A binder for this site on the 4a-hydroxytetrahydrobiopterin dehydratase of Polynucleobacter faces a mixed surface. Its helices and loops set leucines and phenylalanines beside charged and polar groups, so the binder must cover greasy patches without stranding polar atoms that water would otherwise satisfy.

Target sequence: MRPLSKSNPPNSLNDFIADLPDWQVSADSKVLSREFIFPDFKSAFQFMSLCANLAEELNHHPDWSNSWNRVAVSLTTHSANALTQLDLTMAKTMDQFSKDVLAG

Starting antibody Fv: VH: QVQLQQSGAELMKPGASVKISCKATGYGKYGHISEWVKQRPGHGLEWIGEINPVIGGINYNEKFKGKATFTADTSSNTAYMQLSSLTSEDSAVYYCARFFLTEDKAVFYWGQGTSVTVSS VL: DIKMTQSPSSMYASLGERVTITCKASQDVDDEVSWFQQKPGKSPKTLIYRASNLDDGVPSRFSGSGSGQDYSLTISSLEYEDMGIYYCLQYDDTPYTFGSGTKLEIK

Co-folded model of the target and the binder:
């Protein structure tokens, strides 16, 4: 799977980052990271459970940790040593899952 | 199992526009890229382009820029392709496909095809 | 654009025969190659993805091989149901491009 290009169309990293304002991109452009904060542990675990189904479907798994109501997530494609559209798909879908959990 | 259903055959006049729909049902909620392919009778397959509604990416084959326009409705899991300014060269079977791209797989699930006939 | 040169364009083969179809890419496509089968009146069906991986439910007599620019699809022992047209596709770089197809007929 090809790495995302920082500046070359189509599907440049910069084009997609505009839609991921809560994610931080590492200095080398290889990692997306975000911390998700929930009202309680049950909500954080519900979010992680939704993300687990996503990770299994893509066969692509986050580097993440959970402490109480916080879930820290780092995304990269190790086999490409870069960000790929798998990482973007995961980030966008995790954002939606977070919204869904907080709304209900 | 993803199942794709395309809209029915179209008989069109030159200069008109047509919009083909492609609805997916079944398992496979994430990571789906909608692909569009042209096949003229007795000829090969030609990639028109793709839309990824999750990440917002659209790629057109340059040959089809200005001819094809992609949209998607995520709430109904339906992708659309509009063909404009139809000519006899646009007469073909058009396939949609869902490209299931994971770390270990790269599999197309194909629709049944939509025949478009442009008559003079 | 990456050209996929597929050969042969058509062939006859006998039941039980070993069949090989080839595609040559105009540049290295990093194993991002799929093989499809299209039976008469039907949609294409994926056989092989990423050059050598057999899709779920595809009979084990099908195999894919190759790297770089040179790829092949092999049917180890031809069966009647294998008649149809076979296509390669590269999806390494846009526009994605298909080979011209190989029509396989049984004598």
């Amino acid at each position: 799977m090809r790495p995302l290009s920082k500046s070359n169309p189509p599907n440049s990293l910069n084009d997609f980052i505009a839609d991921l304002p809560d994610w931080q991109v590492s200095a080398d452009s290889k990692v997306l990271s975000r911390e998700f904060i929930f009202p309680d542990f049950k909500s954080a675990f519900q979010f992680m459970s939704l993300c687990a189904n996503l990770a299994e479907e893509l066969n692509h798994h986050p580097d993440w940790s959970n402490s109480w109501n916080r879930v820290a997530v780092s995304l990269t494609t190790h086999s490409a040593n870069a960000l790929t559209q798998l990482d973007l798909t995961m980030a966008k879908t995790m954002d939606q899952f977070s919204k869904d959990v907080l709304a209900g | 199992q993803v199942q794709l259903q395309q809209s029915g055959a179209e008989l069109m006049k030159p200069g008109a526009s047509v919009k083909i729909s492609c609805k997916a049902t079944g398992y496979g909620k994430y990571g789906h890229i909608s692909e569009w392919v042209k096949q003229r009778p007795g000829h090969g397959l030609e990639w028109i382009g793709e839309i990824n509604p999750v990440i917002g990416g659209i790629n057109y084959n340059e040959k089809f820029k200005g001819k094809a326009t992609f949209t998607a409705d995520t709430s109904s899991n339906t992708a659309y392709m509009q063909l404009s300014s139809l000519t006899s060269e646009d007469s073909a079977v058009y396939y949609c496909a869902r490209f299931f791209l994971t770390e270990d797989k790269a599999v197309f699930y194909w629709g049944q095809g939509t025949s478009v006939t442009v008559s003079s | 654009d990456i050209k996929m040169t597929q050969s042969p364009s058509s062939m006859y083969a006998s039941l039980g025969e070993r069949v090989t179809i080839t595609c040559k890419a105009s540049q290295d496509v990093d194993d991002e190659v799929s093989w499809f089968q299209q039976k008469p009146g039907k949609s294409p069906k994926t056989l092989i993805y990423r050059a050598s991986n057999l899709d779920d439910g595809v009979p084990s007599r099908f195999s894919g091989s190759g790297s770089g620019q040179d790829y092949s699809l092999t049917i180890s022992s031809l069966e009647y149901e294998d008649m149809g047209i076979y296509y390669c596709l590269q999806y390494d770089d846009t526009p994605y491009t298909f080979g011209s197809g190989t029509k396989l007929e049984i004598k």

The structures and binding effects described here all come from computation, and none is an experimental finding. Binder residues are marked VH or VL, and numbering runs sequentially along each chain, with no antibody scheme.

At the start, VH CDR-H1 lies against target L54, E57 and F97, CDR-H2 against target F16, L88 and T89, and CDR-H3 against target M1 and the stretch from L58 to H60. Each trial makes one substitution in the incumbent, the best design so far.

## Trial 1: VH D104H

Q: Is D104H, in CDR-H3, predicted to hurt or help binding?

A: It is predicted to hurt. The aspartate rests against target N59 and hydrogen-bonds to it, whereas histidine only grazes that residue. VH E103 gains contact with target T77 but loses its backbone hydrogen bond to target L58, and VH L101 leaves target Q85. A compact carboxylate probably suits the asparagine's amide better than a ring does. The starting design remains the incumbent.

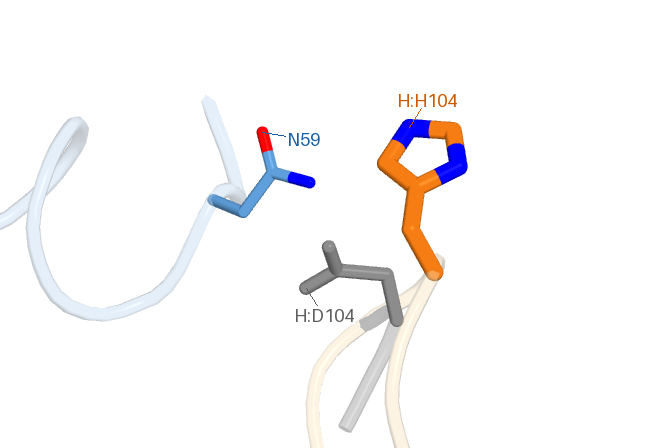
VH D104H beside target N59, with the old side chain in gray, the new one in orange and target residues in blue. In every panel, a dashed line is a polar contact in that particular model; the text counts only contacts that most of the models share.

## Trial 2: VH G31Q

Q: Does G31Q, in CDR-H1, improve the predicted affinity?

A: Yes, predicted affinity improves greatly. Glycine, having no side chain, scarcely reaches target L58 and T89. Glutamine settles against target L58, and VH E103 picks up contact with target N59. The likely benefit is that glutamine's methylenes cover the leucine while its amide can stay wet. G31Q is carried forward.

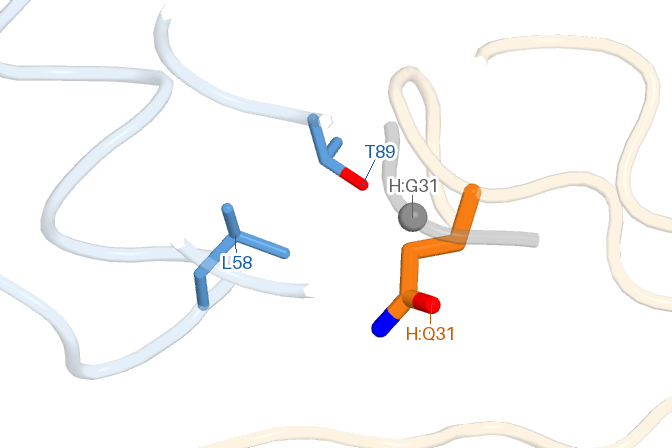
VH G31Q with target L58 and T89.

## Trial 3: VH E103F

Q: If CDR-H3 carried E103F, would the modelled binding get stronger?

A: No, it would weaken sharply. The glutamate hydrogen-bonds to target H60 and S79, touches target N59 and pairs its backbone with that of target L58. The phenylalanine variant cannot be placed reliably on the target, so its contacts are unknown. A phenyl ring has no way to accept the hydrogen bonds that a carboxylate does, which plausibly explains the loss. VH E103 stays.

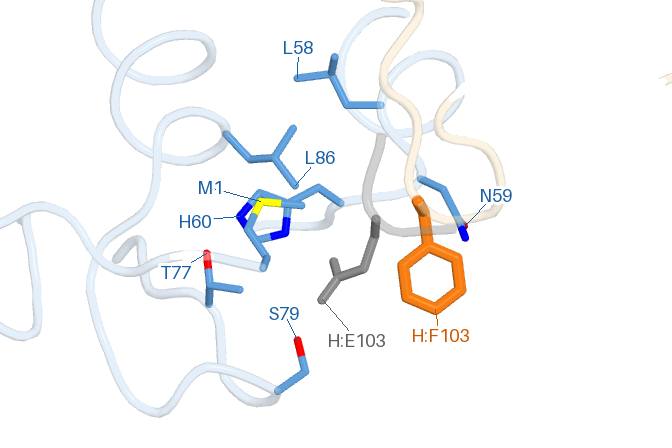
VH E103F laid onto the earlier design's pose, with target H60, S79, L58 and N59 among the residues drawn.

## Trial 4: VH Y30M

Q: Suppose the incumbent acquires Y30M in CDR-H1. Which way does predicted binding move?

A: Steeply downward. Tyrosine spans target N53, L54, E57 and F97. Methionine keeps target L54 and E57, including the backbone hydrogen bond to the latter, but misses N53 and F97. VH Q31 also comes off target L58. Hydrophobicity alone seems insufficient where a broad, rigid ring can bridge the patch. The tyrosine is kept.

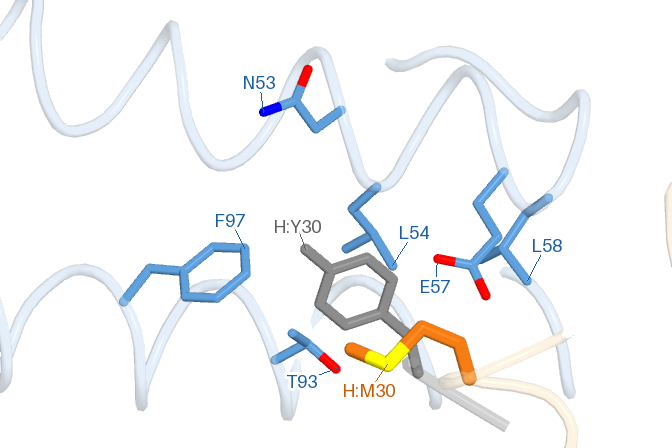
VH Y30M with target residues including N53, L54, E57 and F97.

## Trial 5: VH L101Y

Q: Would L101Y, in CDR-H3, leave the binder binding any differently in the model?

A: Yes, it is predicted to bind more strongly. In the incumbent, leucine contacts only target M1. Tyrosine lies against target M1, R2 and Q85, hydrogen-bonds to the backbone of R2, and uses its own backbone to bond to Q85. VH N52 and I55 give up their contacts with target Q85, but a larger ring with a polar tip apparently more than compensates. L101Y joins G31Q in the incumbent.

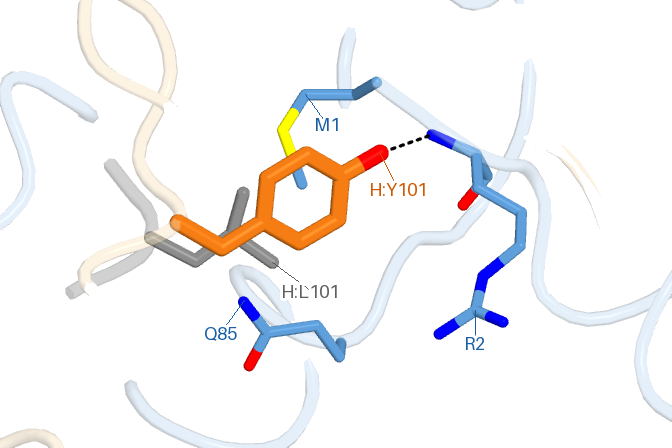
VH L101Y with target M1, R2 and Q85.

## Trial 6: VH T102G

Q: Should T102G, in CDR-H3, be expected to help binding or hurt it?

A: It is expected to hurt. Threonine sits against target L58, while glycine merely brushes target M1, L58 and L86. Next door, VH Y101 loses its hydrogen bonds to target R2 and Q85. VL D93 gains a salt bridge to target R2, but VL D92 loses one to target K6. Removing the side chain may both uncover the leucine and loosen the loop. Threonine is retained.

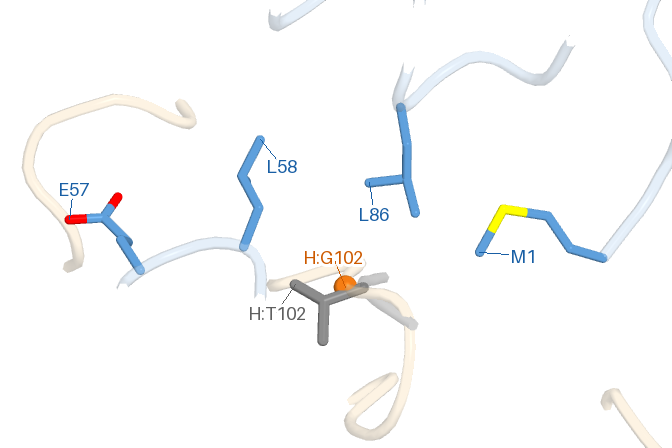
VH T102G with target M1, E57, L58 and L86.

## Trial 7: VH Y30T

Q: Is affinity predicted to improve with Y30T in CDR-H1?

A: No, predicted affinity drops heavily. Threonine makes no consistent contact where tyrosine covered target N53, L54, E57 and F97. VH K29 and F100 also lose target E57, and VH I55 loses target T89, although VL D92 finds a salt bridge to target R2. Threonine is probably too short to replace the ring, which seems to help seat its neighbours too. The incumbent stands.

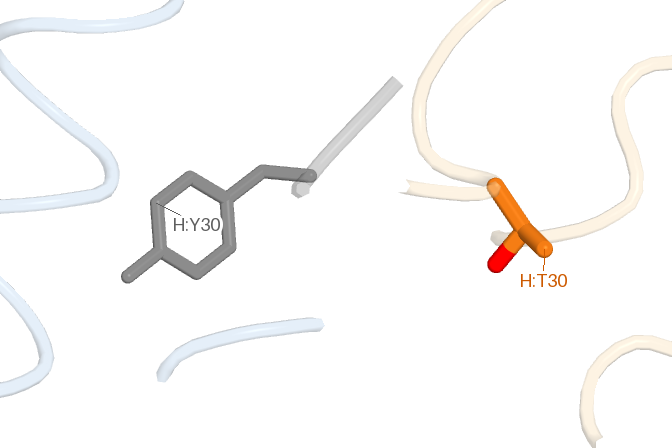
VH Y30T with the old binder laid onto the new pose, where no target residue is near enough to be drawn.

## Trial 8: VH D104Y

Q: With D104Y in CDR-H3, would computed binding get stronger?

A: No, it would weaken instead. Both side chains touch target N59, and the hydrogen bond to target Q85 passes from the backbone of VH Y101 to VH N52. These contacts do not readily explain the decline. Since histidine also fares worse here, the position may prefer a small or acidic residue. Aspartate stays.

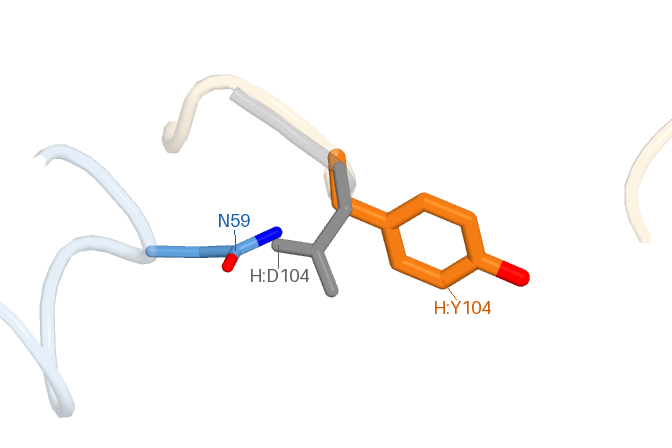
VH D104Y beside target N59.

## Trial 9: VH G28K

Q: If the incumbent takes on G28K in CDR-H1, in which direction is binding expected to move?

A: Upward, most likely. Glycine hardly meets target E57, whereas lysine lies against it. No salt bridge appears, but added contact and a positive charge near the carboxylate are both plausible benefits. G28K is carried forward with G31Q and L101Y.

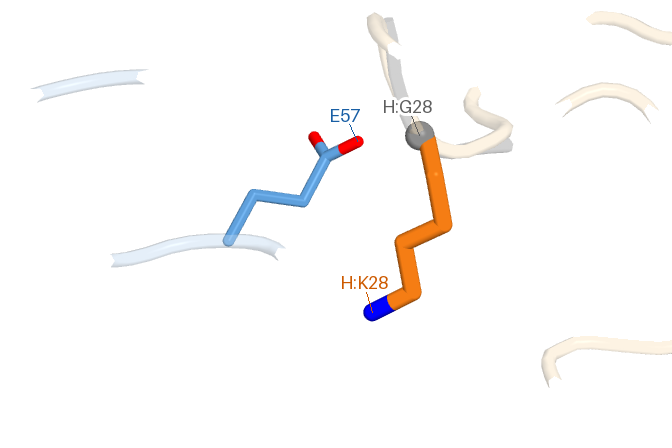
VH G28K beside target E57.

## Trial 10: VH K29V

Q: Does K29V, in CDR-H1, make any difference to predicted binding?

A: Yes, the variant is predicted to bind far more weakly. Lysine's backbone hydrogen-bonds to target E57, which valine only skims. VH K28 and F100 lose contact with that glutamate, and VH Y30 loses its backbone bond to it. New contacts from VH Y30 to target T93 and from VL T94 to target N8 do not make up for this. Valine has the same backbone atoms, so its branching may distort the loop, or the lost positive charge may matter. Lysine is kept.

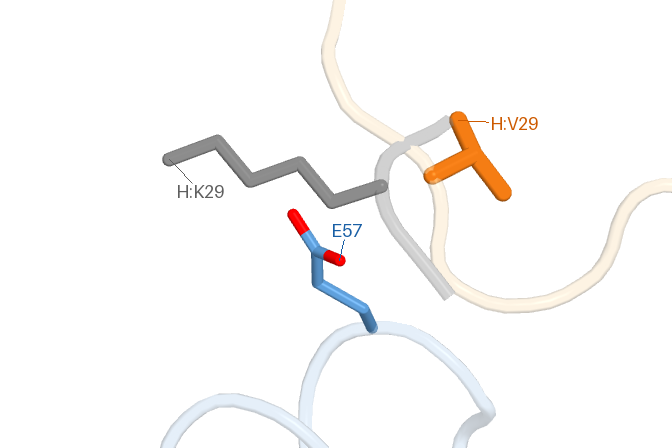
VH K29V beside target E57.

## Trial 11: VH I55Y

Q: Does I55Y, in CDR-H2, hurt or help the modelled binding?

A: It hurts badly in the model. Isoleucine nestles among target F16, Q85, L88 and T89. Tyrosine instead lies against target K92, and the binder shifts. VH Q31 gains target E57 and VH Y101 gains target L86, but VH V54 leaves target T89, VH F100 leaves target E57, and the salt bridge from VH E50 to target R2 breaks. The ring is probably too large for the space that isoleucine fills. The substitution is dropped.

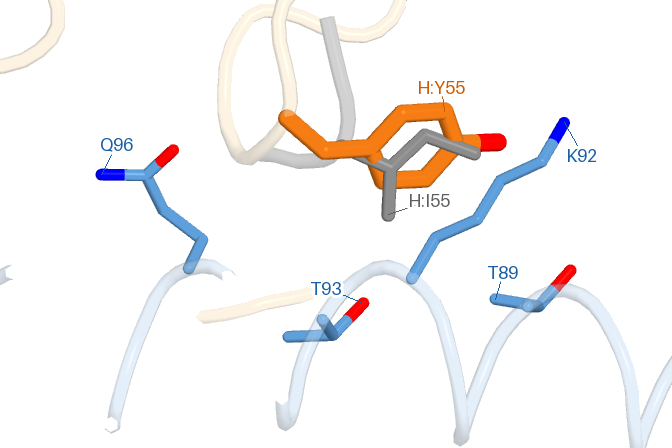
VH I55Y with the old binder laid onto the new pose, showing target T89, K92, T93 and Q96.

## Trial 12: VH Y101F

Q: Does predicted affinity improve with Y101F in CDR-H3?

A: No, it drops. Phenylalanine touches target M1 and Q85, but loses tyrosine's contact with R2 and its hydrogen bonds to R2 and Q85. VL Y96 also loses its bond to target R2, and VH T102 and E103 lose target L86 and T77 respectively. Hydrogen bonds gained by VH Q31, N52 and E103 do not offset this. The residues differ only by a hydroxyl, suggesting that this group helps hold the target's N-terminus. Tyrosine stays.

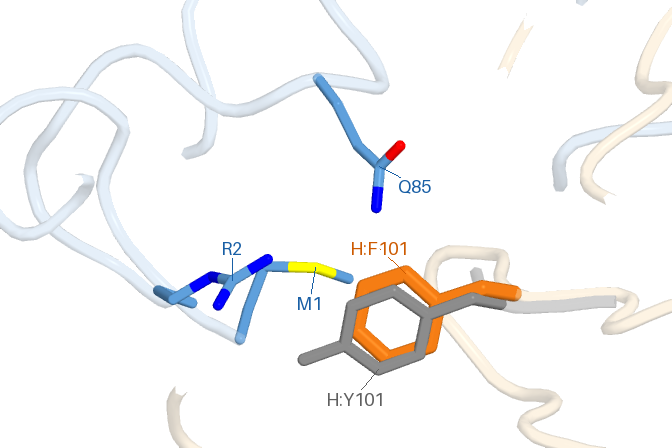
VH Y101F with target M1, R2 and Q85.

## Trial 13: VH Y101H

Q: If CDR-H3 carried Y101H, would binding be expected to strengthen?

A: No, it would be expected to weaken. Histidine keeps target M1 and the backbone bond to target Q85, but misses R2. VH E50 and VL Y96 lose their bonds to target R2, and VL D92 its salt bridge to target K6, while VL D93 and E32 gain bonds to target R2 and M1 respectively. Histidine is polar but shorter, so, taking leucine and phenylalanine into account, the position seems to need both reach and a polar tip. The incumbent is unchanged.

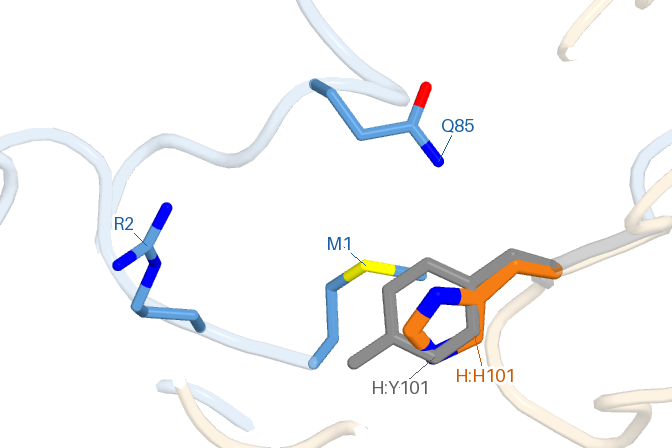
VH Y101H with target M1, R2 and Q85.

## Trial 14: VH K28D

Q: Supposing the incumbent acquires K28D in CDR-H1, where does predicted binding go?

A: Far downward. Lysine's contact with target E57 gives way to a negative charge close to that glutamate. Farther off, VH E50 and VL Y96 lose interactions with target R2. Repulsion is the natural inference, and it fits the predicted advantage of lysine over both neutral glycine and acidic aspartate. Lysine remains.

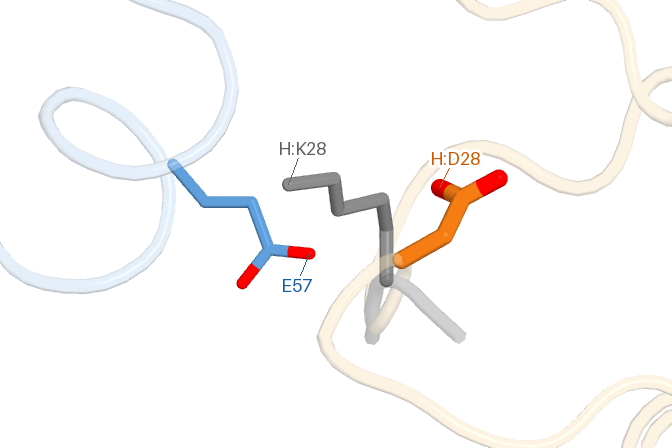
VH K28D beside target E57.

## Trial 15: VH Y30Q

Q: Would Y30Q, in CDR-H1, change how the binder is predicted to bind?

A: Yes, predicted binding is much weaker. Tyrosine covers target L54, E57 and F97, whereas the glutamine variant yields no trustworthy arrangement from which to read contacts. Like methionine and threonine, glutamine lacks the aromatic face that this patch appears to need. Tyrosine is retained.

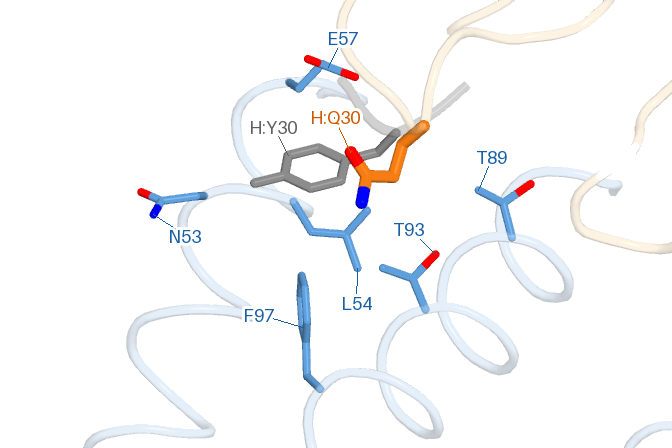
VH Y30Q laid onto the earlier design's pose, with target L54, E57 and F97 among the residues drawn.

## What the predictions favor

The best design carries VH G28K, G31Q and L101Y. It is predicted to bind far better than the start, and its interface is modelled with confidence.

Final sequence: VH: QVQLQQSGAELMKPGASVKISCKATGYKKYQHISEWVKQRPGHGLEWIGEINPVIGGINYNEKFKGKATFTADTSSNTAYMQLSSLTSEDSAVYYCARFFYTEDKAVFYWGQGTSVTVSS VL: DIKMTQSPSSMYASLGERVTITCKASQDVDDEVSWFQQKPGKSPKTLIYRASNLDDGVPSRFSGSGSGQDYSLTISSLEYEDMGIYYCLQYDDTPYTFGSGTKLEIK

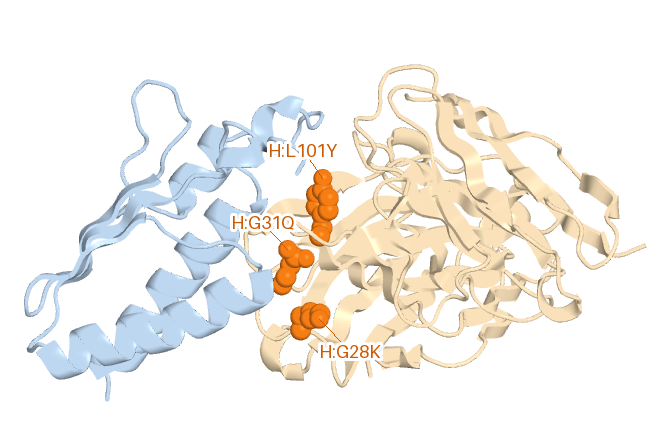
The whole final complex, with the target in pale blue, the binder in pale orange and the side chains that differ from the start as orange spheres.

In CDR-H1, the predictions favor lysines at VH 28 and 29 beside target E57, and tyrosine at VH 30 across target L54 and F97. Glutamine is strongly favored over glycine at VH 31, although its contact with target L58 is absent from the final model, leaving the reason uncertain. In CDR-H2, they favor a compact hydrophobic isoleucine at VH 55 against target F16 and L88.

In CDR-H3, they favor tyrosine at VH 101 for target M1 and R2, threonine at VH 102 for target L58 and L86, glutamate at VH 103 for target H60 and S79, and aspartate at VH 104 beside target N59. VH E50 and VL D92 supply salt bridges to target R2 and K6, though neither position is varied.

The changes to avoid, by these predictions, are an acid at VH 28, valine at VH 29, loss of the ring at VH 30, a shorter or hydroxyl-free residue at VH 101, glycine at VH 102, and bulky rings at VH 55, 103 or 104.